# Fitting a minibinder to an arginine-rich surface

How can a small protein grip a surface crowded with positive charge? Arginine offers a charged tip for salt bridges and a hydrocarbon stem for packing, but burying the tip without a partner is costly. This is the problem posed by a polymerase nucleotidyl transferase domain-containing protein from unclassified Candidatus Bathyarchaeota.

The target sequence is: MSERIEVTYEEERWDLLRALRGEAASLMRPLVSIHVDCIAYGSLARGDVKPTSDVDIFIPNPPVPELVEAALEREGVKASEREIVQATPGYAAKGYIYTKERQGYSFPLVSLLPAERDFYSFAGSIYLKQLEADLRVPGVDKRLMLIEPTKRGHVESPIAGREGEVARLLGVDLRIVRERVRTLERRRSVGRTGVYLKYSLEPTEGFGEALHRLSLHRPAVRKRLG

The 87-residue starting binder is: ETFEWDEAPEAARAYARKFAEYTESEIEPFRRIQEGDRTLYAFKATLEDDGEEKEIYNLVDAEGINIMQFYIDEDGELVYLFPEDDQ

Structure prediction before any mutation:
Amino acid sequence: MSERIEVTYEEERWDLLRALRGEAASLMRPLVSIHVDCIAYGSLARGDVKPTSDVDIFIPNPPVPELVEAALEREGVKASEREIVQATPGYAAKGYIYTKERQGYSFPLVSLLPAERDFYSFAGSIYLKQLEADLRVPGVDKRLMLIEPTKRGHVESPIAGREGEVARLLGVDLRIVRERVRTLERRRSVGRTGVYLKYSLEPTEGFGEALHRLSLHRPAVRKRLG
Amino acid sequence: ETFEWDEAPEAARAYARKFAEYTESEIEPFRRIQEGDRTLYAFKATLEDDGEEKEIYNLVDAEGINIMQFYIDEDGELVYLFPEDDQ
């Protein structure tokens, strides 16, 4: 039995979406101004935001981190914390720049594998121009529901048993869709989760020097450097 | 129940060897687990982490697909590792 559900957004939700997208645009403009591509993804891209939604700006092909930080500083974007995170020993190490609670930037510090890139298309992603044009895109949320925008809100439906259809709709490899389903189903069945490596940078410390130092005695970090 | 490497399917062993090479870890069989009608193979990888050793457990199926990764914290609790947090 299909569980296709139409959701109509109340004005409060449209107001929230506009507010969060306004914040996202403010974070994206410094990067776009120096011709660095960046995306808003997840509920921001799909439109199904909640009061607890993050405003995360991802930079898929970042320049050297110093250039990112310089662009932010020039436009008055203040960082409250910077981190390097490697979720699992085999996953890409990523840099994070937080500007406030639930808001900031992330970018790979090494080349991403295809599956690592496809996550953003699976969740839904948009560029600044699309965000400013009030576009919303389909994507899959953490409940494994396909969210398809409509004029009044969205339609949501389970993706279980429909992986091929979802892969074609989102332009993602079928193997990646199946992997995401497996991962999210397992994640919901376990208690505690964590990361392999999480390092908070000192205020004057650079991402490059920190990553280099972390890699000296951590082969799992070093092997992804290339 | 424990197992010897030659009791695991080639695909599971291949995954373990690639993981060990990739992380420069020492690996050893940990548990063979029957889950319904399929068998899963857990192995323990000992990785160098800044002058200390970390033990990361990997659970793989007969086709060499990684099902999950975890470590055991200082209180004996399992802490699961997943690729990039989505949403």
């Amino acid at each position: 039995m299909s569980e296709r559900i139409e959701v109509t957004y109340e004005e409060e939700r449209w107001d929230l979406l506009r507010a969060l997208r306004g914040e996202a645009a403010s974070l994206m403009r410094p990067l776009v101004s120096i011709h660095v591509d960046c995306i808003a993804y997840g509920s921001l891209a799909r439109g199904d935001v909640k009061p607890t939604s993050d405003v995360d700006i991802f930079i898929p092909n970042p320049p050297v981190p110093e250039l990112v930080e310089a662009a932010l500083e020039r436009e008055g974007v203040k960082a409250s914390e910077r981190e390097i995170v490697q979720a699992t020993p085999g996953y890409a190490a990523k840099g994070y720049i937080y500007t406030k609670e639930r808001q900031g930037y992330s970018f790979p510090l090494v080349s991403l594998l295809p599956a690592e890139r496809d996550f953003y298309s699976f969740a839904g992603s948009i560029y600044l121009k699309q965000l400013e044009a009030d576009l919303r895109v389909p994507g899959v949320d953490k409940r494994l529901m396909l969210i398809e925008p409509t004029k009044r809100g969205h339609v949501e439906s389970p993706i279980a048993g429909r992986e091929g259809e979802v892969a074609r709709l989102l332009g993602v490899d079928l193997r990646i869709v199946r992997e995401r389903v497996r991962t999210l189903e397992r994640r919901r069945s376990v208690g505690r989760t964590g990361v392999y490596l999480k390092y908070s940078l000192e205020p004057t410390e650079g991402f490059g020097e920190a990553l280099h130092r972390l890699s000296l005695h951590r082969p799992a970090v070093r092997k992804r450097l290339g | 129940e424990t197992f010897e490497w030659d009791e695991a399917p080639e695909a599971a062993r291949a995954y373990a060897r690639k993981f060990a090479e990739y992380t420069e870890s020492e690996i050893e069989p940990f548990r063979r687990i029957q889950e319904g009608d399929r068998t899963l193979y857990a192995f323990k990888a000992t990785l160098e982490d800044d002058g200390e050793e970390k033990e990361i457990y990997n659970l793989v199926d007969a086709e060499g697909i990684n099902i999950m990764q975890f470590y055991i914290d200082e209180d004996g609790e399992l802490v699961y590792l997943f690729p990039e947090d989505d949403q």

All structures and binding effects here are predicted by computer, not measured in a laboratory. Substitutions are always in the binder. Each mutant is built on and compared with the reference, the best design so far, which changes only when a mutant improves on it.

## The first helix and the early strands

Is Tyr22Leu/Glu35Arg/Asp50Met positive, negative or null for predicted affinity? Negative, most likely. In the binder's first helix, Leu22 loses tyrosine's contacts with target Lys223 and Arg224. Strand residue 35 turns from a salt-bridge partner of target Arg186 into a like charge beside it, and loop residue 50 gives up its salt bridge to target Arg218. The lost charge pairs are plausible causes.

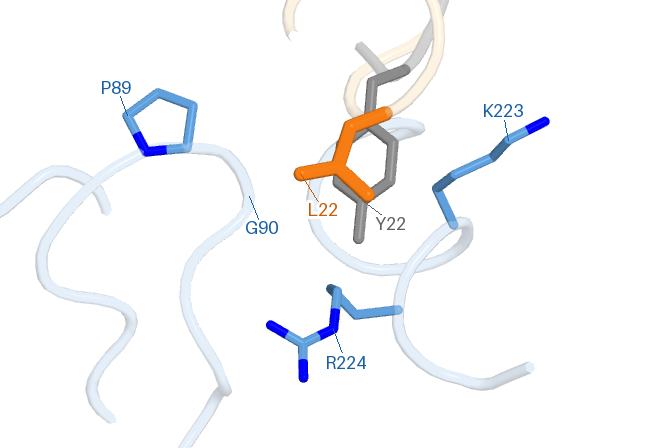
Tyr22Leu near target Pro89, Gly90, Lys223 and Arg224, with the old side chain gray, the new one orange and target residues blue. These views use one predicted model apiece and draw its polar contacts as dashes; only those that persist from model to model count as bonds in the text.

Would you expect Glu48Asp/Asp49Trp to help the binder engage the target? No, it should hinder engagement. Both positions lie in the second strand, where residue 48 makes little contact either way. Trp49 packs against target Tyr196 and Arg218 but cannot keep aspartate's salt bridge to that arginine, which may be a poor exchange.

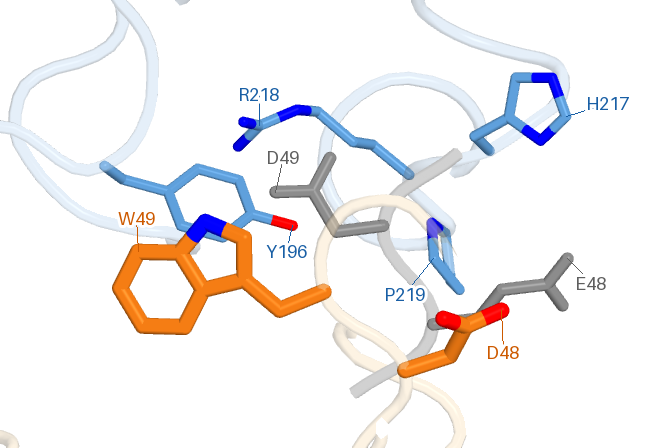
Asp49Trp and Glu48Asp near target Tyr196, His217, Arg218 and Pro219.

Does Tyr22Leu alone make the binder stickier? Yes, it is predicted to be stickier, and becomes the reference. Leucine only grazes the target, giving up packing on Gly90, Lys223 and Arg224 and a hydrogen bond to Arg224. However, binder Thr23, Ile56 and Ile65 gain contacts, so removing the ring may let the binder settle differently. The first mutant's loss therefore probably came from its other substitutions.

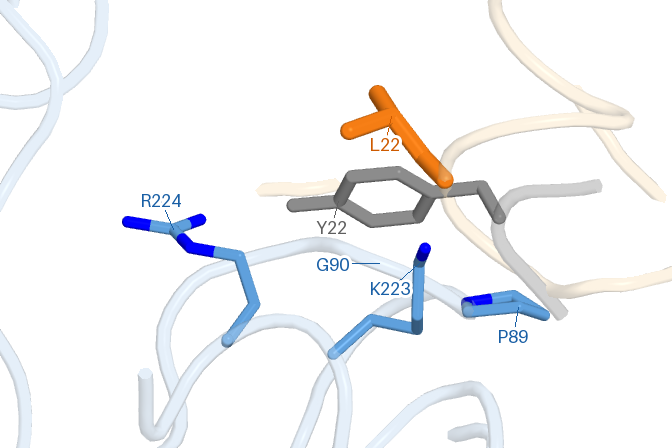
Tyr22Leu near target Pro89, Gly90, Lys223 and Arg224.

## The edge strand and its neighbours

How does Glu24Tyr/Leu81Tyr/Glu84Asp affect the bound state? The modelled complex is greatly destabilised. Loop residue 24 still packs on target Pro219 and Lys223, while Tyr81, in the fifth strand, adds contacts with target Thr88 and Pro89. Asp84, in the tail, leaves target Phe119 for Val85, Ala87 and a hydrogen bond to Tyr96. Crowding is possible, but these contacts do not explain so large a loss.

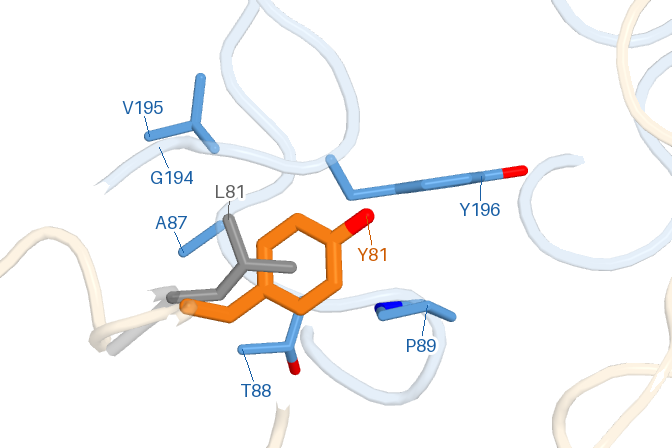
Leu81Tyr near target Ala87, Thr88, Pro89, Gly194, Val195 and Tyr196.

Can Tyr80Phe out-bind the reference? No, the prediction is a tie. Either ring packs on target Val190, and this fifth-strand residue keeps its backbone hydrogen bonds to target Arg192 and Gly194. The hydroxyl appears dispensable.

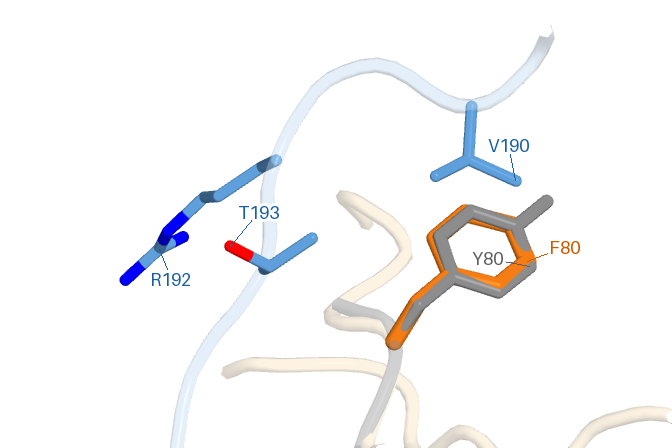
Tyr80Phe near target Val190, Arg192 and Thr193.

Does Phe82Ile leave affinity intact? Yes, predicted affinity is essentially intact. Just past the fifth strand, isoleucine keeps packing on target Arg187 and Thr193 but loses Thr183 and Val190. A new backbone hydrogen bond to target Gly194 may compensate. The reference keeps Phe82.

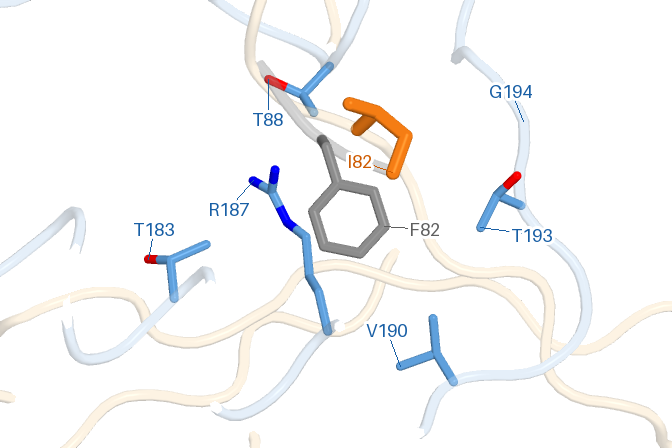
Phe82Ile near target Thr88, Thr183, Arg187, Val190, Thr193 and Gly194.

Would you rate Glu21Thr/Gln69Thr as positive, negative or null for affinity? Null, according to the model. Helix residue 21 only brushes target Lys223 in either form. In the fourth strand, Thr69 loses glutamine's hydrogen bond and packing with target Thr88, suggesting that these contribute little.

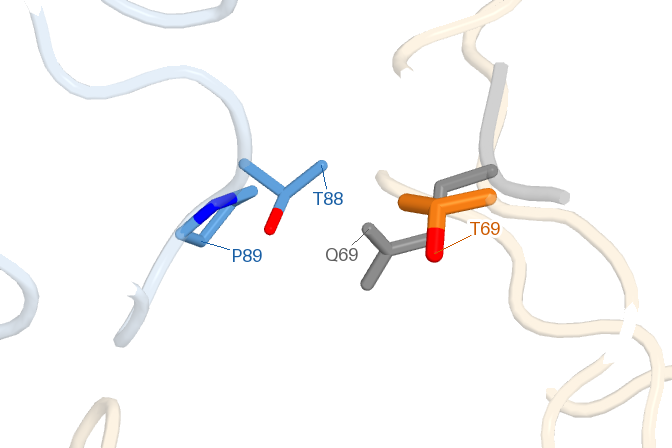
Gln69Thr near target Thr88 and Pro89.

Should Glu77Trp help the binder engage the target? No, it is expected to hinder engagement. In the fifth strand, glutamate scarcely reaches target Arg192, whereas tryptophan packs against it. The bulky ring may sit awkwardly there, though the contacts alone do not account for the loss.

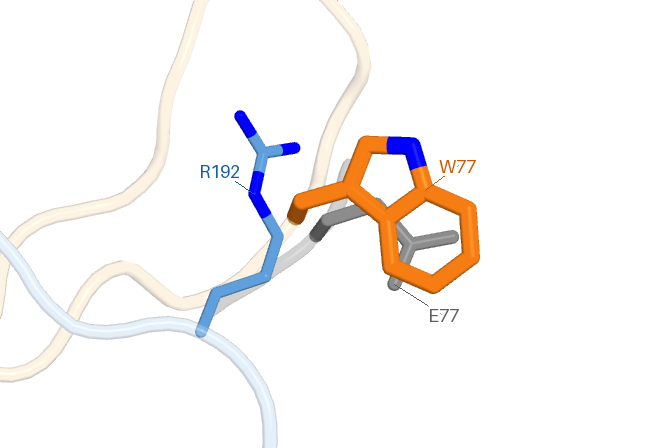
Glu77Trp near target Arg192.

## The face against the arginine-rich helix

Does Met68Gln/Phe82Leu make the binder stickier? No, it is computed to be about equally sticky. Gln68, in the fourth strand, retains packing on target Arg186 and adds a hydrogen bond to it. Leu82 keeps target Arg187 and Thr193 but loses Thr183 and Val190. The substitutions may each be harmless or may offset one another.

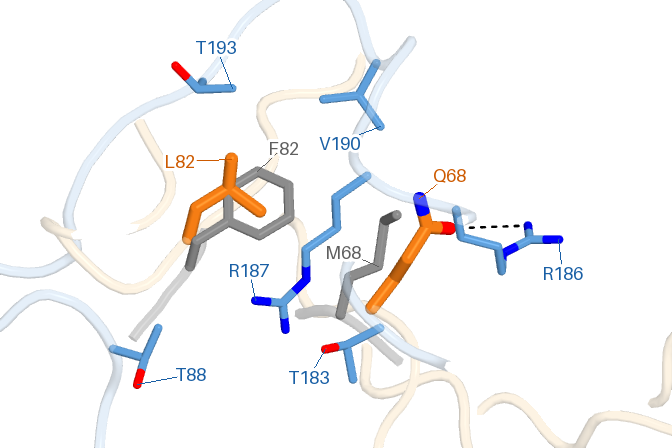
Phe82Leu and Met68Gln near target Thr88, Thr183, Arg186, Arg187, Val190 and Thr193.

What is the impact of Glu35Asp/Glu63Gln/Glu77Arg on the bound state? It is predicted to be destabilised. The shorter Asp35 loses its salt bridge to target Arg186. Neutral Gln63, in a loop, loses the one to target Arg182, as does nearby binder Asp61. Arg77 places positive charge beside target Arg192. All three substitutions seem to worsen the charge match, so none can be singled out.

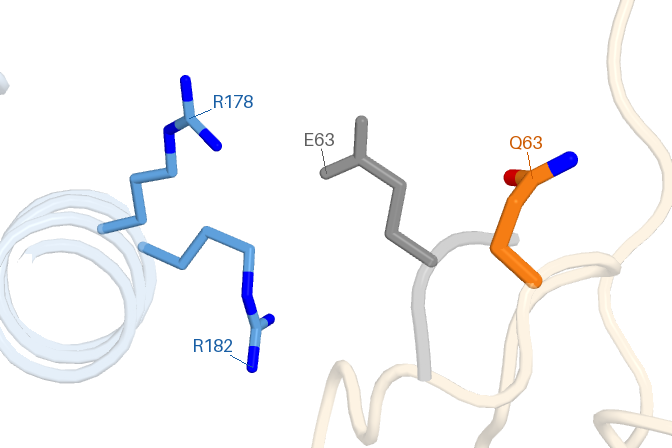
Glu63Gln near target Arg178 and Arg182.

Can Leu47Ala/Ile67Ser/Phe82Val out-bind the reference? No, it is predicted to fall far short. In the second strand, Ala47 no longer reaches target Tyr196. In the fourth, Ser67 keeps target Arg182 but loses packing on Arg186 and a backbone hydrogen bond to Thr183. Val82 makes the same contacts as the tolerated isoleucine, so suspicion falls mainly on the hydrophobic bulk removed at 47 and 67.

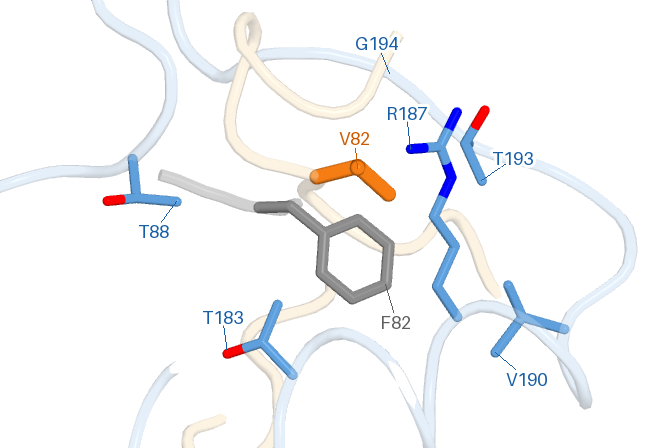
Phe82Val near target Thr88, Thr183, Arg187, Val190, Thr193 and Gly194.

Does Ile65Phe/Met68Leu/Glu84Pro leave affinity unchanged? No, predicted affinity increases, and this mutant becomes the reference. Loop residue 65 already touched target Glu179 and Arg182, and its new ring also reaches Arg175 and Arg178. Leu68 keeps packing on target Arg186, while Pro84 trades target Phe119 for Ala87 and Tyr91. An aromatic ring suits arginine's flat, charged group, and proline may stiffen the tail, but the credit belongs to the set.

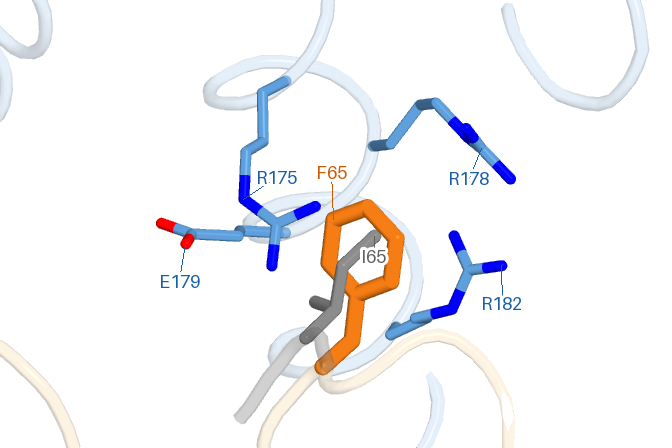
Ile65Phe near target Arg175, Arg178, Glu179 and Arg182.

Is Leu78Pro/Phe82Ile positive, negative or null for predicted affinity? Positive, most likely, and both substitutions are carried forward. Fifth-strand residue 78 remains at the fringe of target Arg192. Ile82 again trades packing on target Thr183 and Val190 for a backbone bond to Gly194, and now the backbones of binder Asn66 and Ile67 bond to target Arg187. Since Phe82Ile alone tied earlier, the gain may depend on the proline or on the changed background.

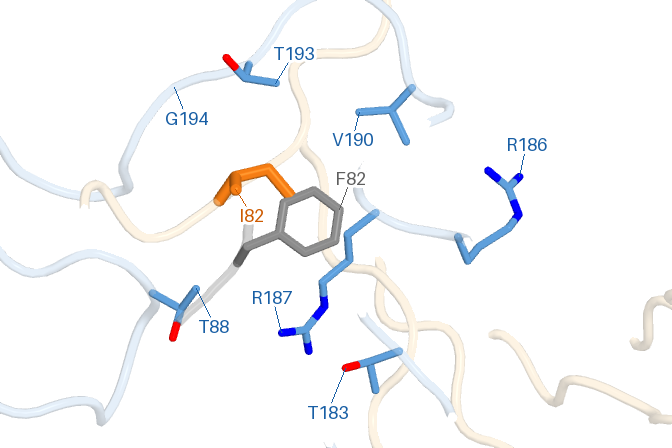
Phe82Ile near target Thr88, Thr183, Arg186, Arg187, Val190, Thr193 and Gly194.

## The acidic loops and the rim

Would you expect Asp49Glu/Glu63Asn/Tyr80Phe to aid engagement? No, it should hinder it. Glu49 retains its contacts with target Tyr196 but packs on Arg218 without the salt bridge. Asn63 loses all steady contact, including salt bridges to target Arg178 and Arg182. Phe80 keeps tyrosine's contacts and was neutral alone, so the lost bridges are the likelier cause.

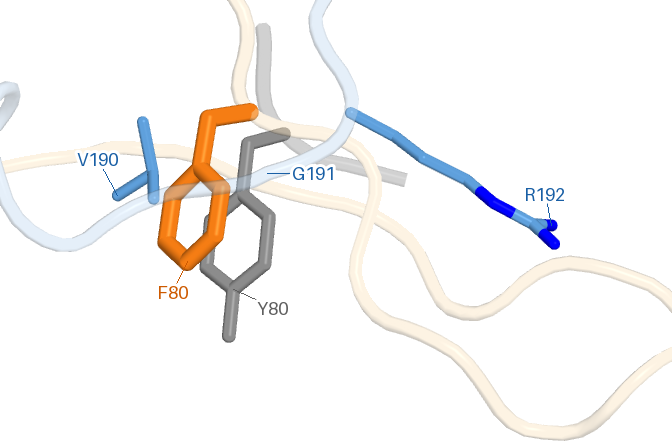
Tyr80Phe near target Val190, Gly191 and Arg192.

Does Leu47Glu/Gly51Met/Glu63Asn make the binder stickier? No, it is modelled as far less sticky. Glu47 still packs on target Tyr196 and adds a hydrogen bond, but puts a charge where leucine offered a nonpolar surface. Loop residue 51 loses its faint contact with target His217, and Asn63 again forfeits both salt bridges. The larger loss may reflect the buried charge or the removal of a flexible glycine.

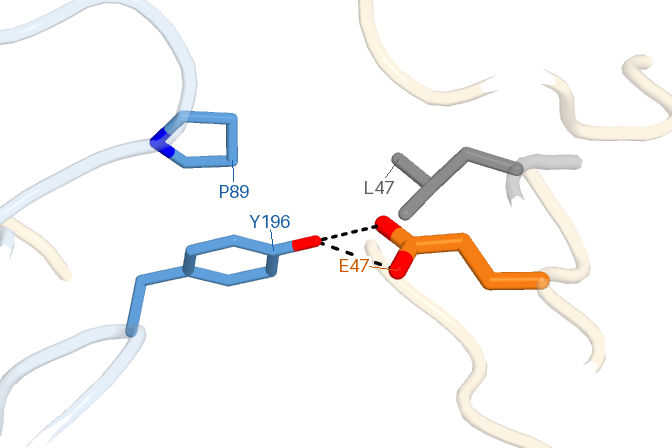
Leu47Glu near target Pro89 and Tyr196.

How would you characterise the effect of Glu24Arg/Asp85Asn on the bound state? The computed complex is strongly destabilised. Arg24 loses glutamate's packing on target Pro219 and Lys223. In the tail, Asn85 gives up a hydrogen bond to target Tyr41 and packing on Phe119, merely grazing Lys142. The binder also shifts position, losing its backbone bonds to target Arg187. Both substitutions make it less negative, which probably suits this basic surface poorly.

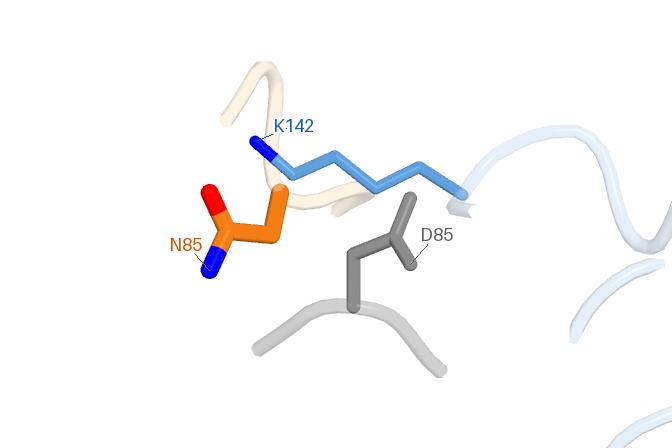
Asp85Asn near target Lys142, with the old binder laid onto the new pose.

Can Glu77His out-bind the reference? No, it ties in the prediction. Glutamate hardly touched target Arg192, and histidine makes no lasting contact. The charge at 77 thus seems unnecessary, which points to bulk as tryptophan's problem.

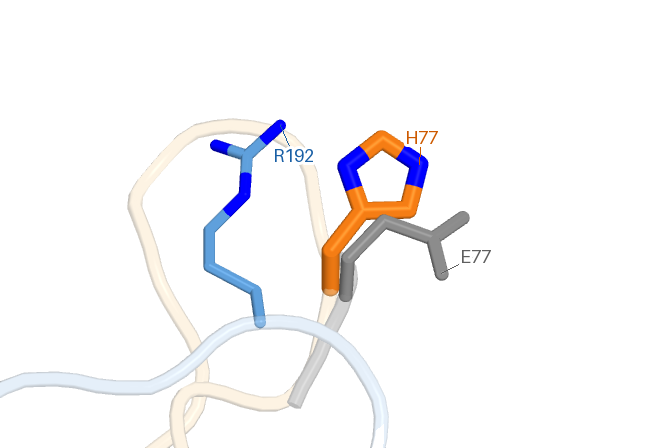
Glu77His near target Arg192.

Does Asp61Trp/Asp73Trp leave affinity intact? No, predicted affinity drops sharply. Loop residue 61 replaces a salt bridge to target Arg182 with packing. Residue 73, in the fourth strand, loses its bridge to target Arg192 and makes no steady contact in return. Binder Glu63 also loses its bridge to target Arg178. Large rings appear to be poor replacements for these charge pairs.

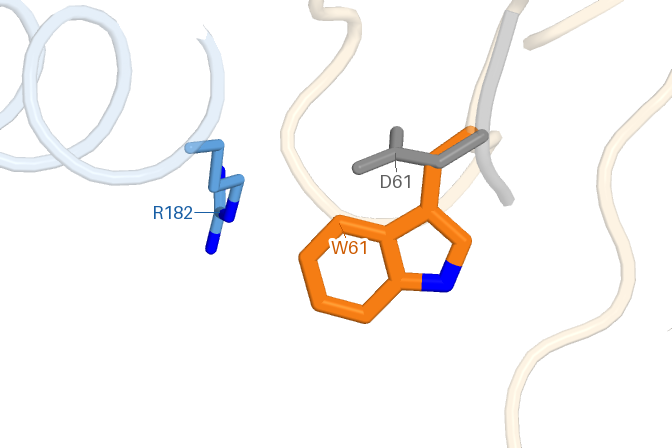
Asp61Trp near target Arg182.

## The whole interface

The best design carries Tyr22Leu/Ile65Phe/Met68Leu/Leu78Pro/Phe82Ile/Glu84Pro. It is predicted to bind far better than the starting binder, with a confidently modelled interface.

Its sequence is: ETFEWDEAPEAARAYARKFAELTESEIEPFRRIQEGDRTLYAFKATLEDDGEEKEIYNLVDAEGFNILQFYIDEDGEPVYLIPPDDQ

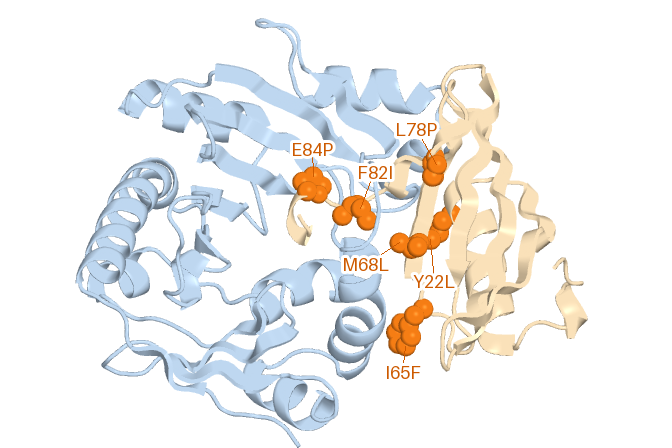
The final complex, with the target pale blue, the binder pale orange and side chains that differ from the start shown as orange spheres.

The predictions favor acidic side chains facing the target's arginines: binder Glu35 for Arg186, Asp49 and Asp50 for Arg218, Asp61 for Arg182, Glu63 for Arg178 and Arg182, and Asp73 for Arg192. They also favor keeping Glu24 and Asp85. Length seems to matter as well as charge, since Glu35Asp and Asp49Glu each lose a salt bridge. This evidence comes from combined substitutions, so the pattern is firmer than any single assignment.

Among these charges, the models favor hydrophobic packing: binder Phe65, Ile67 and Leu68 against the arginine-rich helix, and Leu47 and Leu81 against target Tyr196. Binder residues 80 and 82 supply backbone hydrogen bonds to the target loop at Arg192 and Gly194. Either tyrosine or phenylalanine serves at 80, and isoleucine suffices at 82. Leucine is preferred to tyrosine at 22, while the prolines at 78 and 84 belong to successful combinations.

The predictions argue against adding positive charge near the target's basic residues, shrinking the side chains at 47 and 67 together, placing tryptophan at 77, and trading salt bridges for bulky rings.